The target is the ACT domain-containing protein from Aliidongia: MSTDTVRLDADRVALLEQAQLEQTQTVTACFAVRAAADPGSLPRILELFAKRGLVPSSVQARLTGGAESALSVDLQVGGMEPALVEVVAESLRQIWVVERVLTAEVLPARVA
The starting binder is an antibody Fv, numbered sequentially along its heavy (H:) and light (L:) chains: VH: EVQLQQSGPVLVKPGASVKISCKASGYTFTDYRMHWVRQSNGKSLEWIGRIEPEEGKASYKHNFKDKASLTVDKSSSTAYMELHSLTSEDSAVYYCARNPLRYWGQGTTLTVSS VL: QAVVTQESALTTSPGETVTLTCRSSTGAVTHDYDFNWVQEKPDHLFTGLIAGTSYRSPGVPARFSGSLIGDKAALTITGAQTEDEAIYFCALGPNSPPVFGGGTKLTVL
Structures and outcomes alike are computed, not measured: each effect described here rests on how a structure prediction model scores the interface.

### Step 1: H:R33M + L:D32R + L:N95S

Q: Starting from the original binder, what do H:R33M in CDR-H1, L:D32R in CDR-L1 and L:N95S in CDR-L3 do together?

A: Predicted affinity is essentially unchanged, so the starting binder remains the current lead. The H:R33 side chain hydrogen-bonds to the backbone of the target's R93, W96 and V98. H:M33 gives that up and packs on target R93 and E99 instead. L:R32 gains a salt bridge with target E47, while H:K57 loses its own with E90. These gains and losses may roughly cancel.

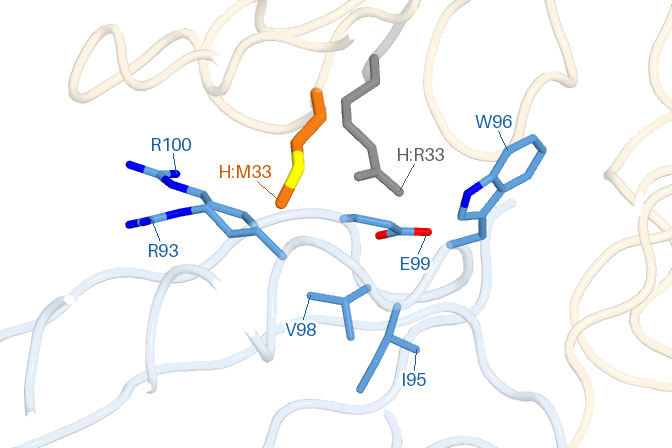
H:R33M beside target residues R93, W96, V98 and E99, with the old side chain gray, the new one orange and the target blue. Throughout, dashed lines are the polar contacts of just the one model drawn; the text counts only contacts that most of the models share.

### Step 2: H:Y32F + H:R33M + L:N95S

Q: H:R33M and L:N95S return, now with H:Y32F in CDR-H1 and with L:D32 left alone. What is the effect on the starting binder?

A: Predicted affinity is higher, and all three substitutions enter the current lead. H:Y32 packs on target E99; H:F32 reaches both E68 and E99. H:M33 again packs on R93 and E99, and nearby H:E52 now forms a salt bridge with R93. Swapping arginine for a neutral side chain probably eases charge repulsion near R93, though the substitutions are not separated here.

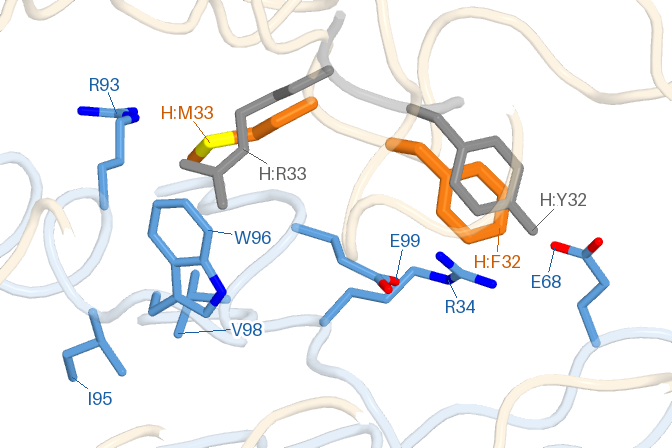
H:Y32F and H:R33M beside target residues E68, R93, W96 and E99.

### Step 3: H:N99H + L:D32R + L:F35A

Q: The current lead now receives H:N99H in CDR-H3, with L:D32R and L:F35A in CDR-L1. Does it gain?

A: Predicted affinity is lower, and the lead stands. That is not obvious from H:H99, whose side chain hydrogen-bonds to the backbone of target W96 and V98, where H:N99 only packs on E99. Elsewhere, H:W47 stops packing on W96 and H:E52 loses its salt bridge with R93. L:R32 also sits by target R44, a pairing of like charges that may cost something.

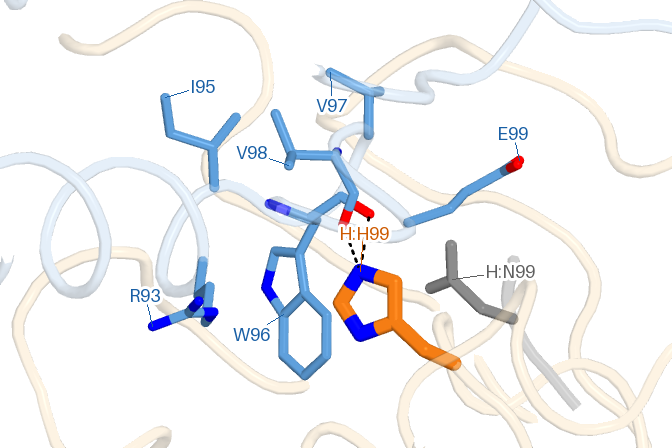
H:N99H beside target residues W96, V98 and E99.

### Step 4: H:N99H + L:H31T + L:D32R

Q: What if H:N99H and L:D32R are joined by L:H31T, also in CDR-L1, while L:F35 stays?

A: The combination is predicted to be strongly damaging and is not kept. H:H99 bonds to the backbone of W96 but no longer to that of V98, and L:R32 pairs with target E47. L:31 has no steady contact before or after. The likeliest cost is at target R93, where H:E52 loses its salt bridge and H:M33 its packing.

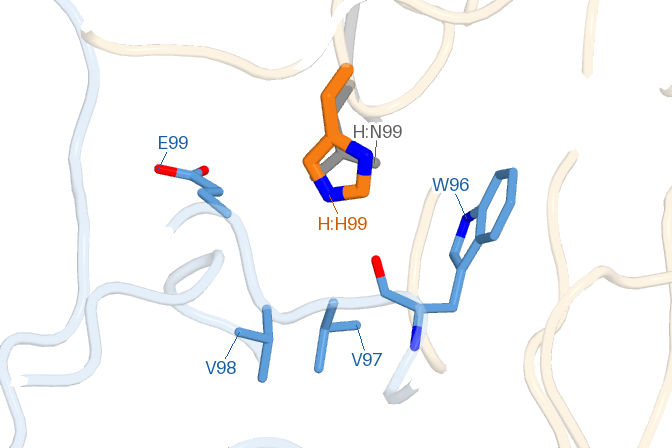
H:N99H beside target residues W96, V98 and E99.

### Step 5: H:F32Y + H:M33Y + H:E55D + H:N99H

Q: Three heavy-chain loops change at once: H:F32Y and H:M33Y in CDR-H1, H:E55D in CDR-H2 and H:N99H in CDR-H3. How does the lead respond?

A: Predicted affinity decreases sharply, and the lead is unchanged. In the lead, H:F32 and H:M33 pack around target E68, R93 and E99. The model offers no trustworthy placement for the variant, so its contacts cannot explain the drop or single out a culprit.

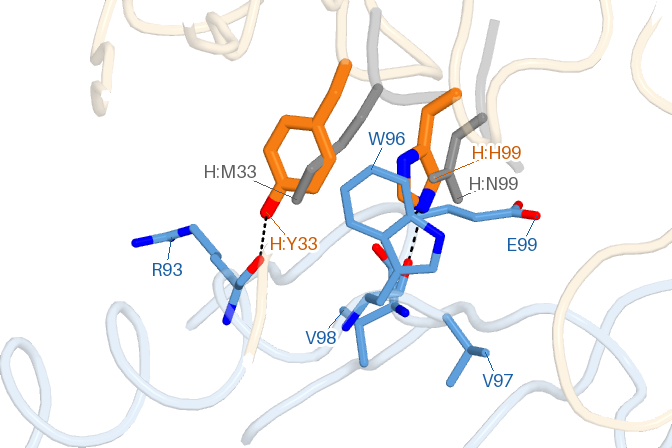
H:N99H and H:M33Y beside target residues R93, W96, V98 and E99.

### Step 6: H:L101R + H:Y103F + L:P94R

Q: Two arginines come in, H:L101R in CDR-H3 and L:P94R in CDR-L3, along with H:Y103F. Are they accepted?

A: No; together they are predicted to be highly damaging, and the lead holds. H:R101 still packs on target W96 as H:L101 does, and H:F103 grazes E68 much like H:Y103. L:R94 loses the slight contact L:P94 has with target R44. Adding positive charge to a binder that faces R44 and R93 is a plausible cause.

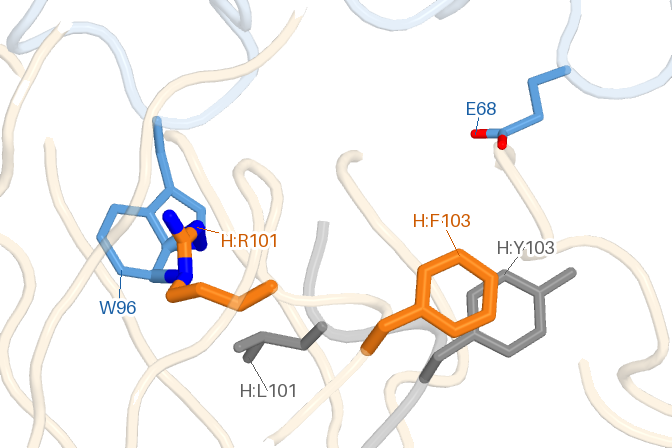
H:L101R and H:Y103F beside target residues E68 and W96.

### Step 7: H:N99M + H:Y103N + L:P97I

Q: What follows from H:N99M and H:Y103N in CDR-H3 with L:P97I in CDR-L3?

A: Predicted affinity is far lower, so nothing is carried forward. H:M99 moves its packing from target E99 to W96, H:N103 loses touch with E68, and L:I97 only grazes W96, as L:P97 does. H:H35 and H:W47 both stop packing on W96. That lost packing may outweigh a new salt bridge between H:D31 and target R34.

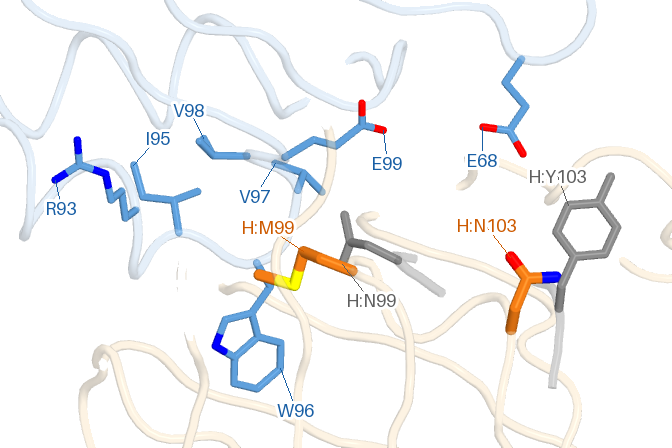
H:N99M and H:Y103N beside target residues E68, W96 and E99.

### Step 8: H:D31N + H:E55D + H:N99H + L:F35A

Q: H:N99H and L:F35A are tried again, this time with H:D31N in CDR-H1 and H:E55D in CDR-H2, and with L:D32 intact. What happens?

A: Predicted affinity increases, and all four substitutions join the current lead. The H:H99 side chain bonds to the backbone of target W96 and V98 and packs on W96 and E99. H:N31 trades a salt bridge with R100 for hydrogen bonds to E68 and R100. Histidine's mix of polarity and aromaticity seems to suit this spot, but the whole pose shifts and the credit is shared.

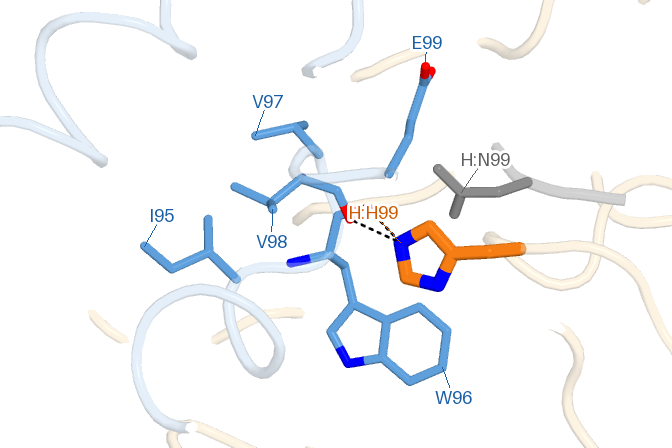
H:N99H beside target residues W96, V98 and E99.

### Step 9: H:T28V + H:N31D + H:H35Q

Q: With H:N31 now in the lead, what do H:N31D, H:T28V and H:H35Q, all in CDR-H1, do?

A: They are predicted to be tolerated, with no real change, and the lead stays as it is. H:D31 forms salt bridges with target R34 and R100. Against that, H:V28 loses hydrogen bonds to E68 and H:Q35 loses its packing on W96. The charge gained at H:31 may be offset by those losses.

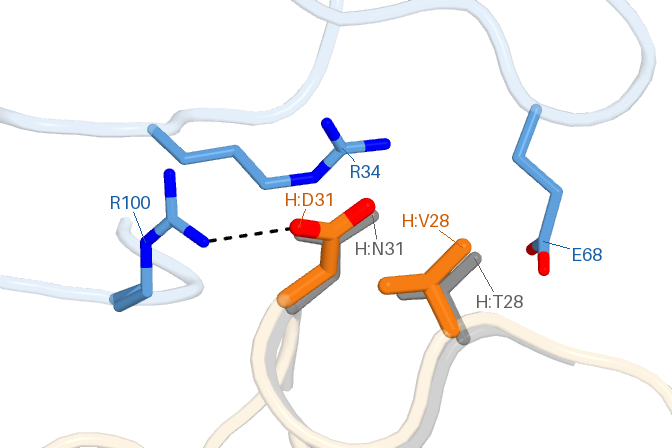
H:N31D and H:T28V beside target residues R34, E68 and R100.

### Step 10: H:Y27R + H:F32L + H:H35R + L:S96M

Q: Can larger or more charged side chains help: H:Y27R, H:F32L and H:H35R in CDR-H1, plus L:S96M in CDR-L3?

A: Predicted affinity drops a long way, and the lead survives. Yet H:R35 gains hydrogen bonds to the backbone of target I95, W96 and V98, and L:M96 packs on more of the target than L:S96. H:L32, however, leaves E99 for R34. The pose shifts and the contacts do not settle the matter; two added positive charges near target arginines may be part of it.

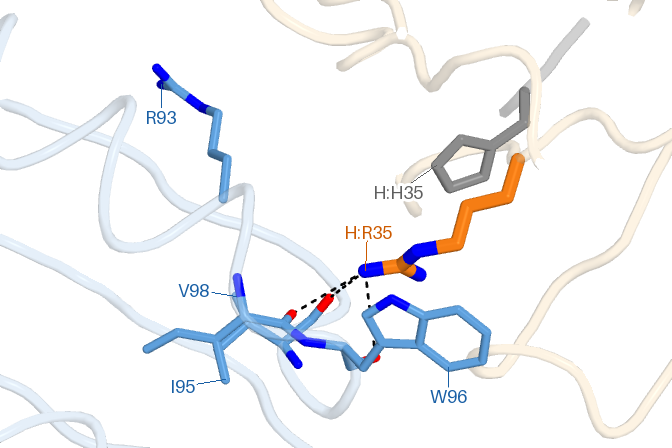
H:H35R beside target residues I95, W96 and V98.

### Step 11: H:Y27F + H:T30N + H:D55G + H:S59R

Q: What is the result of H:Y27F and H:T30N in CDR-H1 with H:D55G and H:S59R in CDR-H2?

A: Predicted affinity is lower, and the lead is kept. H:R59 does turn a hydrogen bond with target E90 into a salt bridge. But H:N30 loses the backbone hydrogen bond to R100, H:G55 loses its slight contact with L102, and H:E52 loses its salt bridge with R93. Weaker negative charge facing R93 is a reasonable suspect.

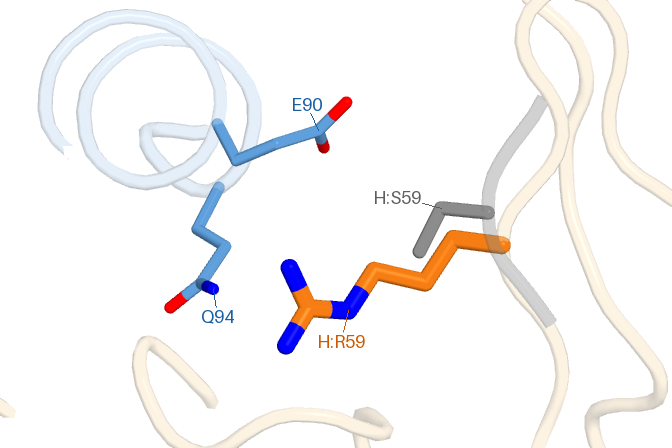
H:S59R beside target residues E90 and Q94.

### Step 12: H:Y27R + L:D34Q + L:G52F

Q: H:Y27R comes back with L:D34Q in CDR-L1 and L:G52F in CDR-L2. Does the light chain accept them?

A: The set is predicted to be severely damaging and is dropped. In the lead, L:D34 forms a salt bridge with target R44 and contacts W96, which L:G52 only grazes. The variant has no reliably modelled interface, so the contacts give no explanation.

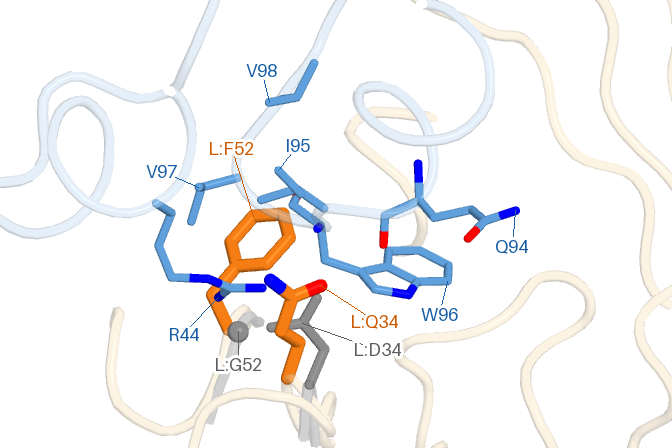
L:D34Q and L:G52F, laid onto the earlier design's pose, beside target residues R44 and W96.

### Step 13: H:T28I + H:R50N + L:Y55I

Q: What do H:T28I in CDR-H1, H:R50N in CDR-H2 and L:Y55I in CDR-L2 do to the lead?

A: Predicted affinity falls heavily, and none is retained. H:R50 has a salt bridge with target E90 and packs on R93; H:N50 has no steady contact. H:I28 loses the hydrogen bonds to E68, and L:I55 keeps only D38 of the A36, D38 and V97 surface that L:Y55 covers. Losing the charge that pairs with E90 is a likely contributor.

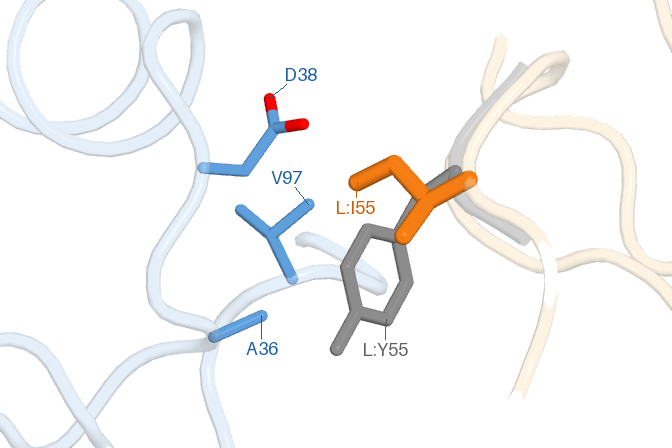
L:Y55I beside target residues A36, D38 and V97.

### Step 14: H:Y27F + H:T30V + H:H99F + H:P100G

Q: If H:H99 becomes phenylalanine, alongside H:P100G in CDR-H3 and H:Y27F and H:T30V in CDR-H1, is aromaticity enough?

A: Apparently not in this company: predicted affinity is lower, and the lead remains. H:F99 still packs on target W96 but loses the side-chain hydrogen bonds to the backbone of W96 and V98, which phenylalanine cannot make. H:G100 barely meets W96, where H:P100 packs. H:V30 keeps the backbone hydrogen bond to R100.

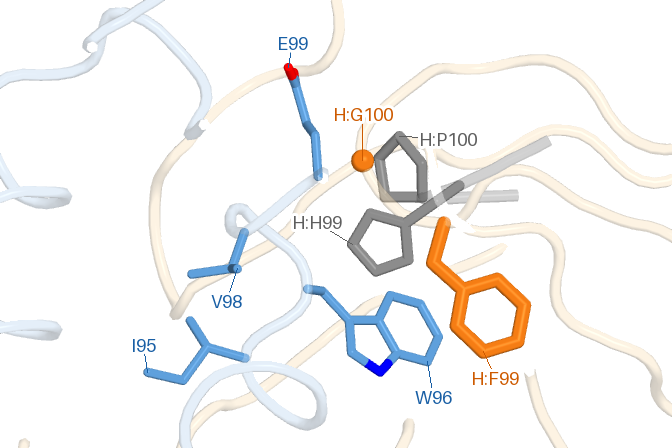
H:H99F and H:P100G beside target residues W96, V98 and E99.

### Step 15: H:N31D + L:D34G + L:P98T

Q: H:N31D is tried again, now with L:D34G in CDR-L1 and L:P98T in CDR-L3. What changes?

A: Predicted affinity is higher, and all three substitutions become part of the lead. H:D31 forms salt bridges with target R34 and R100, and H:D55 now forms one with R93. L:G34 gives up a salt bridge with R44 and contacts with W96, while L:T98 still packs on W96. Better charge pairing on the heavy chain may compensate, but step 9 shows that H:N31D does not guarantee a gain.

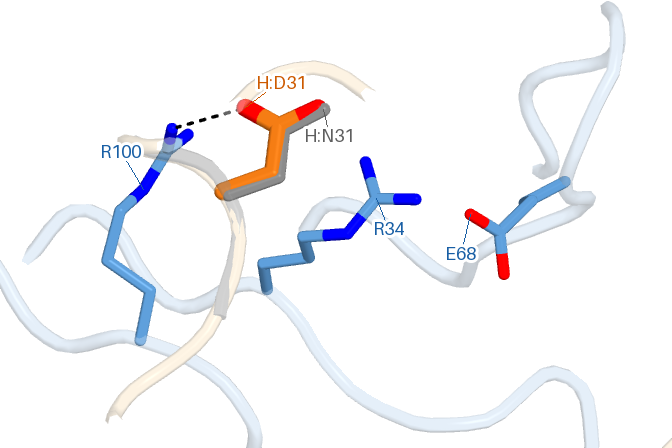
H:N31D beside target residues R34, E68 and R100.

### The final lead

The step 15 design is the overall best, with far higher predicted affinity than the starting binder and a confidently modelled interface: VH: EVQLQQSGPVLVKPGASVKISCKASGYTFTDFMMHWVRQSNGKSLEWIGRIEPEDGKASYKHNFKDKASLTVDKSSSTAYMELHSLTSEDSAVYYCARHPLRYWGQGTTLTVSS VL: QAVVTQESALTTSPGETVTLTCRSSTGAVTHDYGANWVQEKPDHLFTGLIAGTSYRSPGVPARFSGSLIGDKAALTITGAQTEDEAIYFCALGPSSPTVFGGGTKLTVL

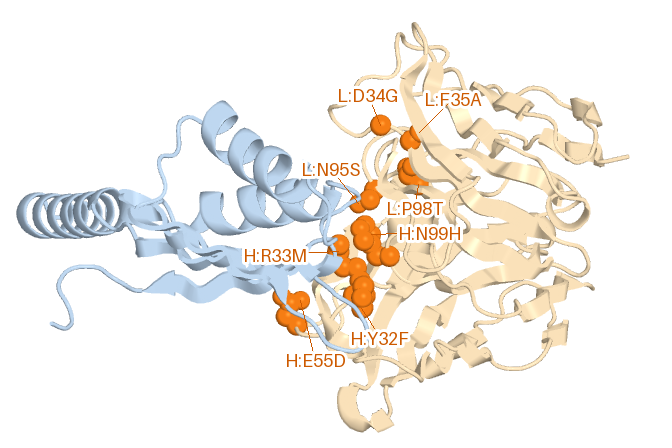
The whole final complex, target pale blue and binder pale orange, with side chains that differ from the start as orange spheres.

### What this target wants from a binder

The predictions favor a heavy chain that matches the target's charges. Acidic side chains at H:31, H:52 and H:55 face R34, R100 and R93, although asparagine at H:31 also appeared in an improving step. Basic H:R50 and H:R98 answer E90 and E68; H:R50N appeared only in a heavy loss, and H:R98 was never varied.

Around W96, the predictions favor histidine at H:99, which both bonds and packs. It also appeared in three losing combinations, so it needs compatible neighbors; methionine and phenylalanine appeared there only in losing steps. H:P100, H:L101, L:N36 and L:T98 complete the contact with W96. Phenylalanine at H:32 and methionine at H:33 suit the surface around E68, R93 and E99.

On the light chain, L:Y55 covers A36, D38 and V97, and L:S95 hydrogen-bonds to the backbone of R93 and Q94. Glycine is accepted at L:34.

The clearest caution concerns added arginine. At H:27, H:35, H:59, H:101, L:32 and L:94 it never appeared in an improving step, even when it made new contacts. Each arrived with other substitutions, so this is a pattern, not proof against any one of them.